Interviewer: The starting design is a nanobody against a bacterial carrier domain-containing protein.

The target sequence is: MGTEDKRVLELVAKVARKDVAAVSPDLRIAEDLGVKSVGRIELAALLEDELGVEIGNFEMRKPKTVREVIGLVNSKL

The starting nanobody is: EVQLVESGGGLVQAGGSLRLSCAASGSGFTIFGMGWYRQAPGKQRVVVASIFVSGLIYYSNSVKGRFTISRDNAKNTVYLQMNSLKPEDTAVYYCWLMDDDLTRYWGQGTQVTVSS

Co-folded model of the target and the binder:
């Protein structure tokens, strides 16, 4: 797990209001973590703030799991 | 259209405090977040703090524990209480507002200068 992957997990955990230890790549963003449209907007904003990646609203709606969010972020680094 | 009016910047001694304010007005937008970025001379504009409509708050590591962001929803106003100021906090501070399409709108900026 790279340094940026750890930061993605931390930001997902922050948006989901969970401990980062409870966030794993296999978890589903909406169904397991409760991160829906507002939370996805927040996550995209925090990813831009911390990592400098630009993720559009429509683009941020596509990942279904934490692993897919990590993959999306890595594609822009 | 949205307008952002910043106030509270100025010159302060190291160790001092300032409180920034930013009031949002206008129509045709949905506020999902407000916050502050700053730009030091010759550097990129970087995040300082964010507050979202959900109540989520974020601080950059460089200001965590020293700065406090808050919002008055009735006034659509965000505040930044800056304590224990250091010379490296010297920058133009920009208020921003984010809508539900991830578009950010920016204020004109207010200068904060921290002298040693």
């Amino acid at each position: 797990m790279g340094t940026e992957d750890k930061r993605v997990l931390e930001l997902v955990a922050k948006v989901a209001r969970k401990d980062v230890a409870a966030v794993s790549p296999d978890l589903r963003i909406a169904e397991d973590l409760g991160v829906k449209s507002v939370g996805r907007i927040e996550l995209a904003a925090l990813l831009e703030d911390e990592l400098g990646v630009e993720i559009g609203n429509f683009e941020m709606r596509k990942p279904k799991t934490v692993r897919e969010v990590i993959g999306l972020v890595n594609s822009k680094l | 259209e949205v307008q952002l009016v910043e106030s509270g910047g100025g010159l302060v001694q190291a160790g001092g405090s300032l409180r920034l304010s930013c009031a949002a007005s206008g129509s045709g937008f949905t506020i999902f977040g407000m916050g502050w970025y700053r730009q030091a001379p010759g550097k990129q504009r970087v995040v300082v703090a964010s507050i979202f409509v959900s109540g989520l708050i974020y601080y950059s590591n460089s200001v965590k524990g020293r700065f406090t962001i808050s919002r008055d929803n009735a006034k659509n106003t965000v505040y930044l209480q800056m304590n224990s100021l250091k010379p490296e906090d010297t920058a133009v501070y920009y208020c921003w507002l984010m809508d539900d399409d991830l578009t950010r709108y920016w204020g004109q900026g207010t200068q904060v200068t921290v002298s040693s």

How does it sit?

Designer: Numbering runs sequentially along each chain. The nanobody's CDR2 covers the target's K14, V15, R17, E42 and L46, while CDR1 meets V38 and I41. CDR3 reaches from A45 to N57, and framework residues join it around the target's D49. Every structure and binding effect here is computed, not measured.

Interviewer: Round one makes the substitution R104T in CDR3. Does it reduce the hold?

Designer: Yes, the predicted hold is greatly reduced. The binder's R104 forms a salt bridge with the target's D49 and a hydrogen bond to the backbone of A45. Threonine is short and uncharged, and the variant cannot be placed reliably.

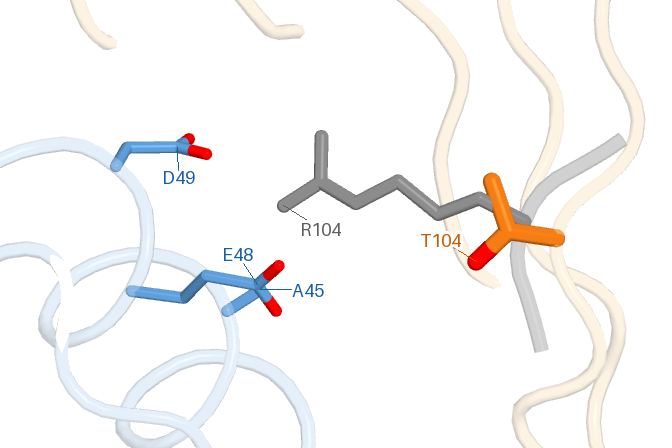
R104T overlaid on the earlier pose near A45, E48 and D49, with the old side chain gray, the new orange and target residues blue. These views use one predicted model apiece and draw its polar contacts as dashes; a bond that most other predictions lack is treated as absent in the text.

Interviewer: With R104Y instead, does it hold any differently?

Designer: Yes, it is predicted to lose much of its hold, with no dependable pose. Tyrosine has more reach than threonine but still lacks a positive charge for the target's D49.

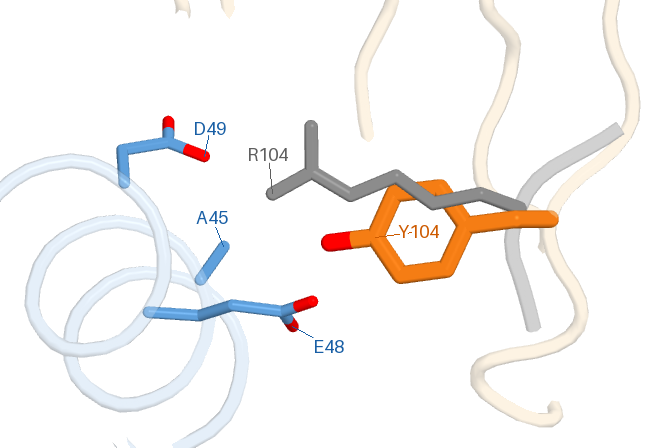
R104Y overlaid on the earlier pose near the target's A45, E48 and D49.

Interviewer: Does binding rise after G55D in CDR2?

Designer: Yes, predicted binding rises, making this the current lead. Both glycine and aspartate only graze the target's R17. Elsewhere, the binder's F32 gains contact with the target's E42, and its S50 loses a hydrogen bond to D49. Attraction between aspartate and R17 may help, but the contacts don't establish that.

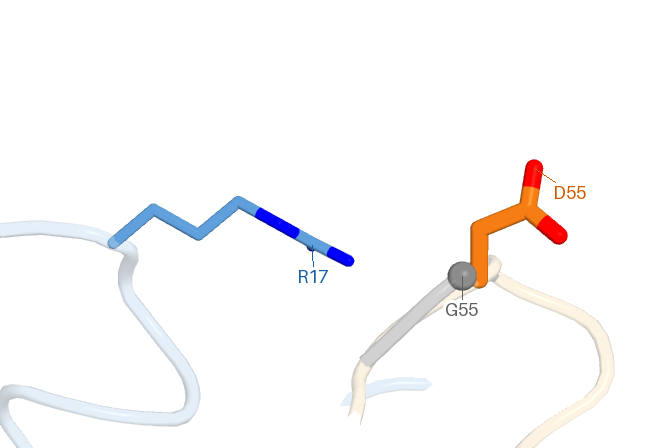
G55D beside the target's R17.

Interviewer: Is L56G with D100T worse than the current lead?

Designer: Yes, it is predicted to be far worse. In CDR2, L56 rests against the target's K14, V15, R17 and E42, whereas glycine only brushes R17 and E42. The binder's S54 and I57 lose hydrogen bonds to R17 and K14 respectively, though its Y58 gains one to E42. CDR3 position 100 is peripheral either way. I suspect the missing leucine, but this pair cannot isolate it.

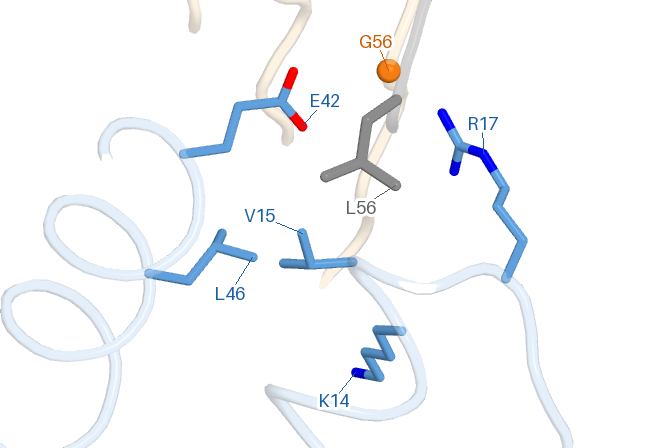
L56G among the target's K14, V15, R17, E42 and L46.

Interviewer: Evaluate Y58F in CDR2: better, worse or equivalent?

Designer: About equivalent in the prediction, so the lead stays. Tyrosine lies against the target's K14 and L46 and hydrogen-bonds to E50. Phenylalanine lies against L46 and E50 without that bond, suggesting the hydroxyl is dispensable.

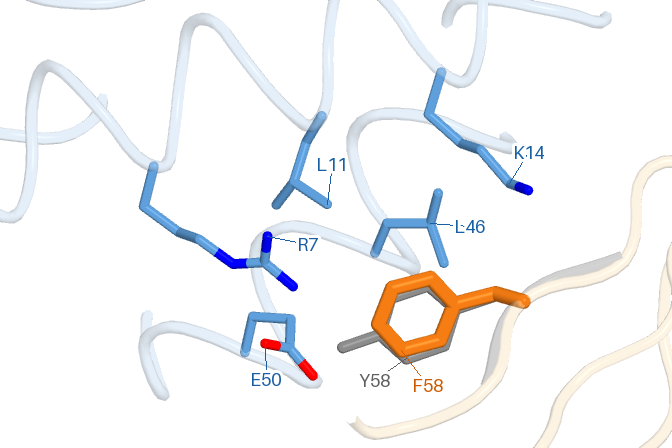
Y58F near the target's K14, L46 and E50.

Interviewer: Does S54A with Y58D, both in CDR2, weaken the hold?

Designer: Yes, the modelled hold is weaker. Alanine keeps the backbone hydrogen bond to the target's R17 but loses serine's side-chain bonds to R17 and E42. Aspartate forms a salt bridge with K14, yet puts a negative charge near E50, where tyrosine has a hydrogen bond. The binder's S50 regains its bond to D49. Either substitution could account for the decline.

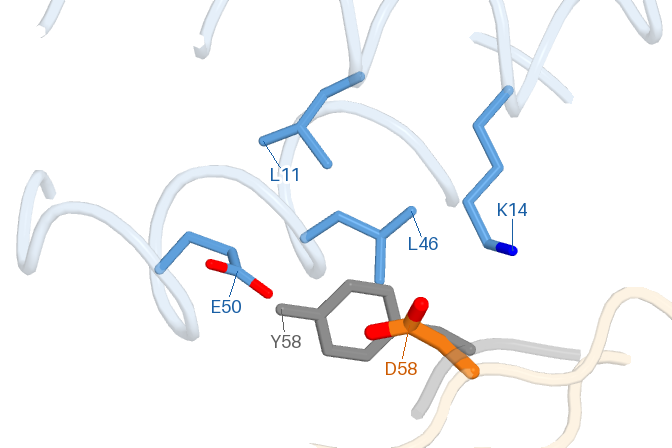
Y58D near the target's K14, L46 and E50.

Interviewer: Does swapping in L56Y and M98V change the hold?

Designer: Yes, the predicted hold drops sharply, and the placement is uncertain. Tyrosine may crowd leucine's space by the target's V15, while valine in CDR3 may fall short of methionine's contact with A45. Their effects can't be separated here.

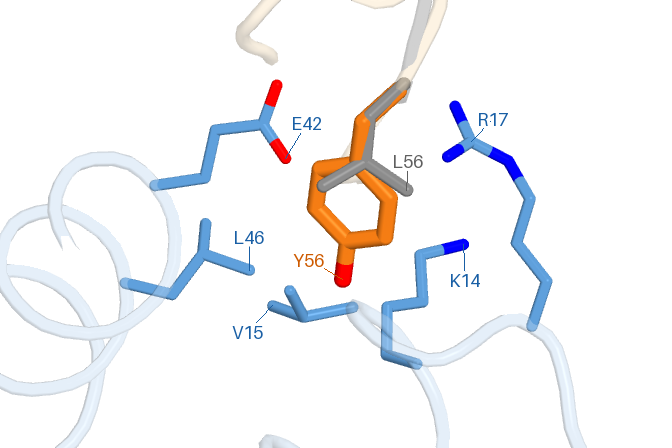
L56Y overlaid on the earlier pose near the target's K14, V15, R17 and E42.

Interviewer: Does binding rise after S50A with Y58R, both in CDR2?

Designer: No, predicted binding falls steeply, leaving no trustworthy pose. The lead's S50 only skims the target's D49, whereas Y58 contacts K14, L46 and E50. Arginine could pair with E50, but it removes the ring and brings positive charge toward K14. That is only a possible cause, since alanine arrives too.

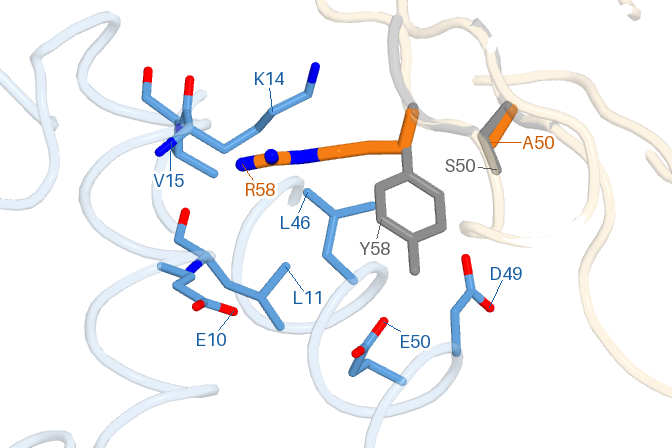
Y58R and S50A overlaid on the earlier pose near the target's K14, L46, D49 and E50.

Interviewer: Is F52I in CDR2 worse than the current lead?

Designer: Yes, far worse by prediction, with no convincing placement. F52 lies across the target's E42, A45 and L46. Isoleucine is also hydrophobic, so this helix surface probably favors a broad, flat ring.

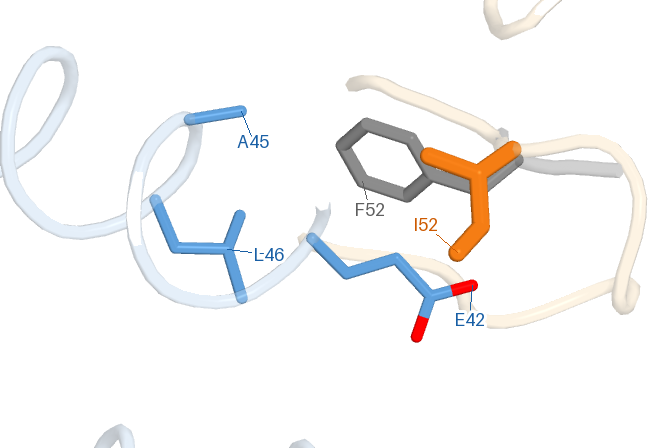
F52I overlaid on the earlier pose near the target's E42, A45 and L46.

Interviewer: How does L56Y with R104M rate?

Designer: As a much worse predicted binder, without a reliable pose. Methionine is long and flexible but cannot reproduce arginine's salt bridge to the target's D49. Tyrosine also replaces the leucine beside V15, so neither alone takes the blame.

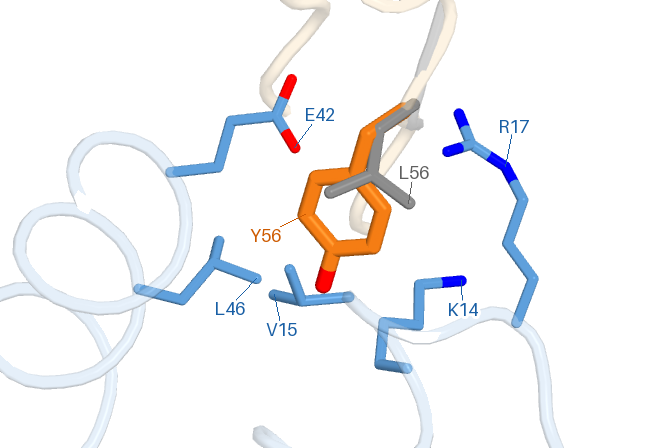
L56Y overlaid on the earlier pose near the target's K14, V15, R17 and E42.

Interviewer: Does F52W reduce the hold?

Designer: No, the predicted hold is about the same, and the lead stays. Tryptophan covers the target's E42, A45 and L46, as phenylalanine does. That fits a preference for an aromatic ring, with no evident reward for enlarging it.

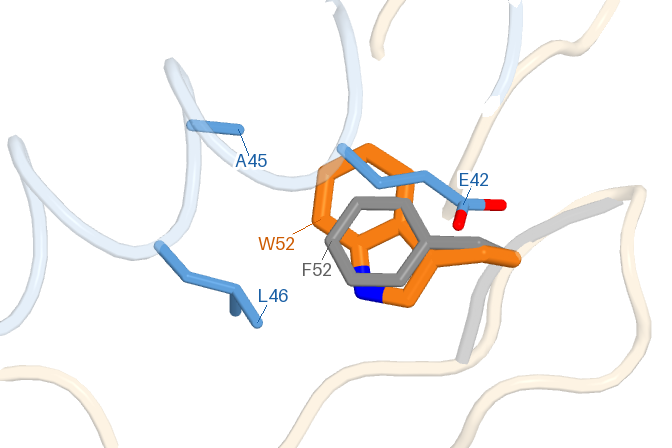
F52W against the target's E42, A45 and L46.

Interviewer: With L56G alone, does it hold any differently?

Designer: Yes, the computed hold is much weaker and the pose unresolved. Removing leucine is enough without D100T. It probably shields the target's V15 and the carbon stems of K14, R17 and E42, which glycine cannot do.

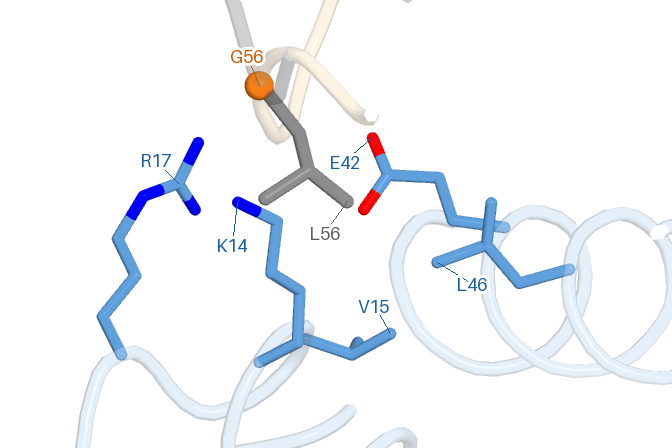
L56G overlaid on the earlier pose near the target's K14, V15, R17 and E42.

Interviewer: Does binding rise after R104Y, now in the lead carrying G55D?

Designer: No, it is predicted to fall a long way, again with no dependable placement. Arginine's main contact in this lead is the salt bridge to the target's D49, which strengthens the case that its charge matters.

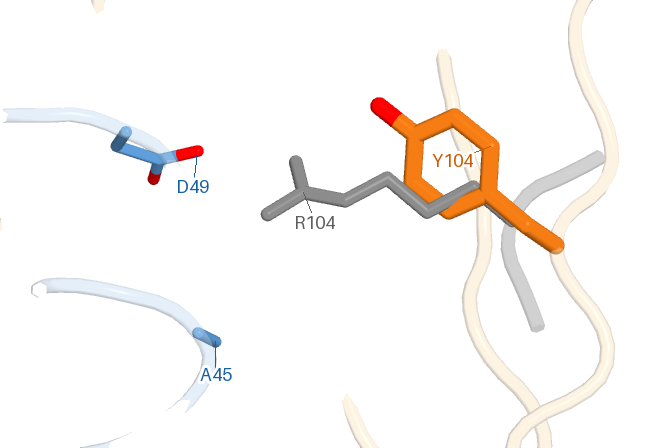
R104Y overlaid on the earlier pose near the target's A45 and D49.

Interviewer: Is L56M worse than the current lead?

Designer: Yes, it is predicted to be much worse, and its position on the target is unclear. Methionine is similar in size and hydrophobicity but unbranched, so the hollow by the target's V15 seems to favor leucine's particular shape.

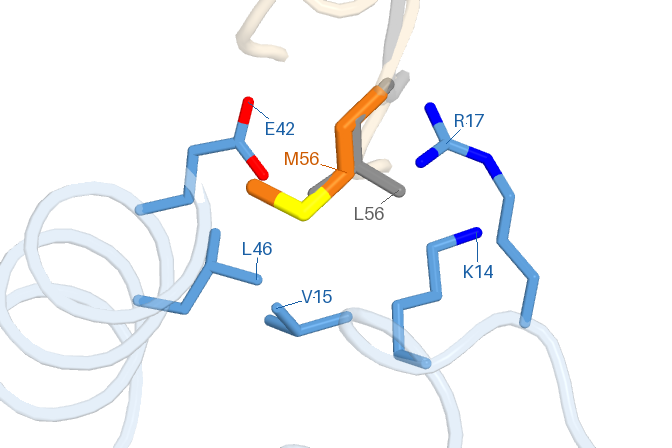
L56M overlaid on the earlier pose near the target's K14, V15, R17 and E42.

Interviewer: Evaluate L102T in CDR3: better, worse or equivalent?

Designer: A better predicted binder, and it becomes the current lead. Leucine touches the target's I41, A44, G56 and N57. Threonine keeps I41 and N57 and adds a hydrogen bond to N57's backbone, so a small polar residue may suit this loop. Elsewhere, the binder's S50 regains its bond to D49, R104 gains a salt bridge with E48, and F32 loses contact with E42.

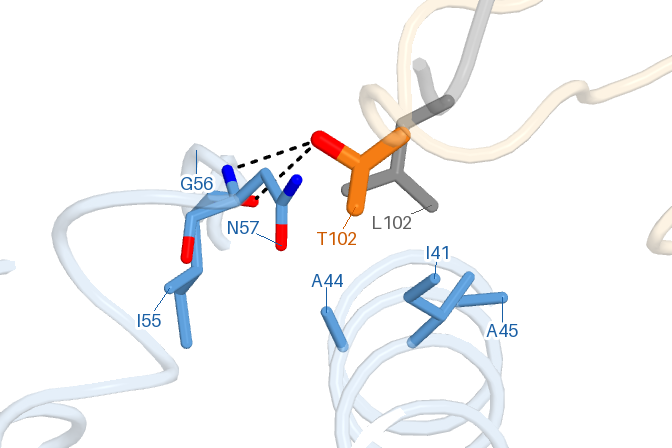
L102T near the target's I41, A44, G56 and N57.

Interviewer: Does S50G with T102I weaken the hold?

Designer: Yes, the expected hold is far weaker, with no credible pose. Glycine lacks serine's hydroxyl for the target's D49, and isoleucine lacks threonine's for the N57 backbone. Either loss could matter.

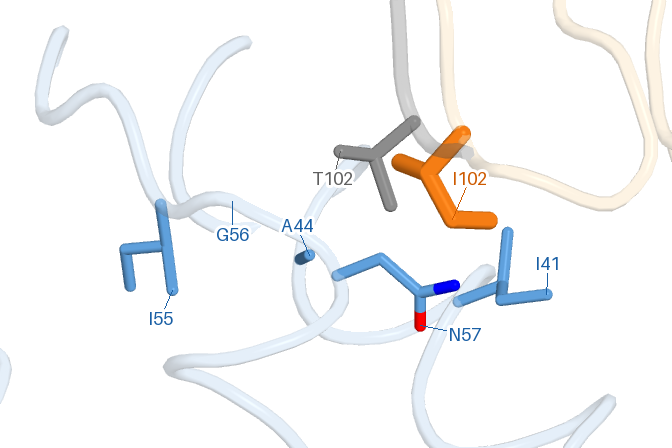
T102I overlaid on the earlier pose near the target's I41, A44, G56 and N57.

Interviewer: If we swap in S50D and S54T, does it hold any differently?

Designer: Yes, it is predicted to hold better, and both carry forward. Threonine preserves serine's hydrogen bonds to the target's R17 and E42. Aspartate trades a hydrogen bond with D49 for a nearby like charge, normally unfavorable. The binder's Y58 gains contact with E50 and its T102 with A44, while R104 loses its bridge to E48. These contacts don't clearly explain the gain, and neither substitution can claim it alone.

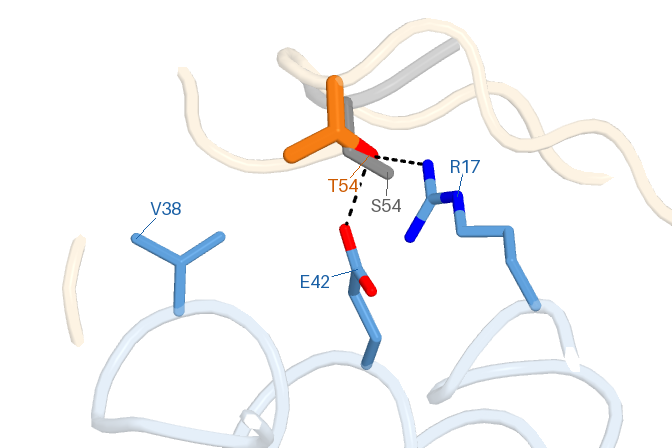
S54T near the target's R17, V38 and E42.

Interviewer: Which design is best overall?

Designer: That one, carrying S50D, S54T, G55D and L102T. Its predicted binding is far better than the start's, with a confidently modelled interface.

Its sequence is: EVQLVESGGGLVQAGGSLRLSCAASGSGFTIFGMGWYRQAPGKQRVVVADIFVTDLIYYSNSVKGRFTISRDNAKNTVYLQMNSLKPEDTAVYYCWLMDDDTTRYWGQGTQVTVSS

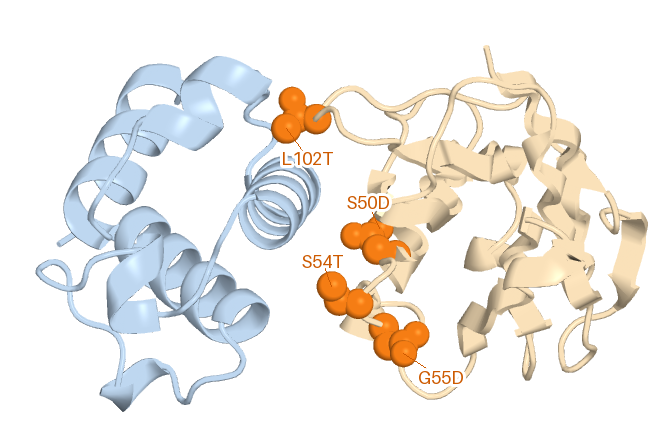
The final complex, with the target pale blue, the binder pale orange and side chains differing from the start as orange spheres.

Interviewer: What does this target want from a binder?

Designer: The predictions favor arginine at binder position 104 facing the target's D49, leucine at 56 beside V15, and an aromatic ring at 52 over E42, A45 and L46. Position 58 accepts tyrosine or phenylalanine. Threonine suits 102, where it hydrogen-bonds to the backbone of the target's I55 and N57 in the final design. Aspartate helps at 55, and the best design pairs a hydroxyl-bearing threonine at 54 with aspartate at 50.

The predictions argue against removing the charge at 104, losing the ring at 52, or replacing leucine at 56, even with methionine. Charged residues at 58 also look risky, though they appear only alongside other substitutions.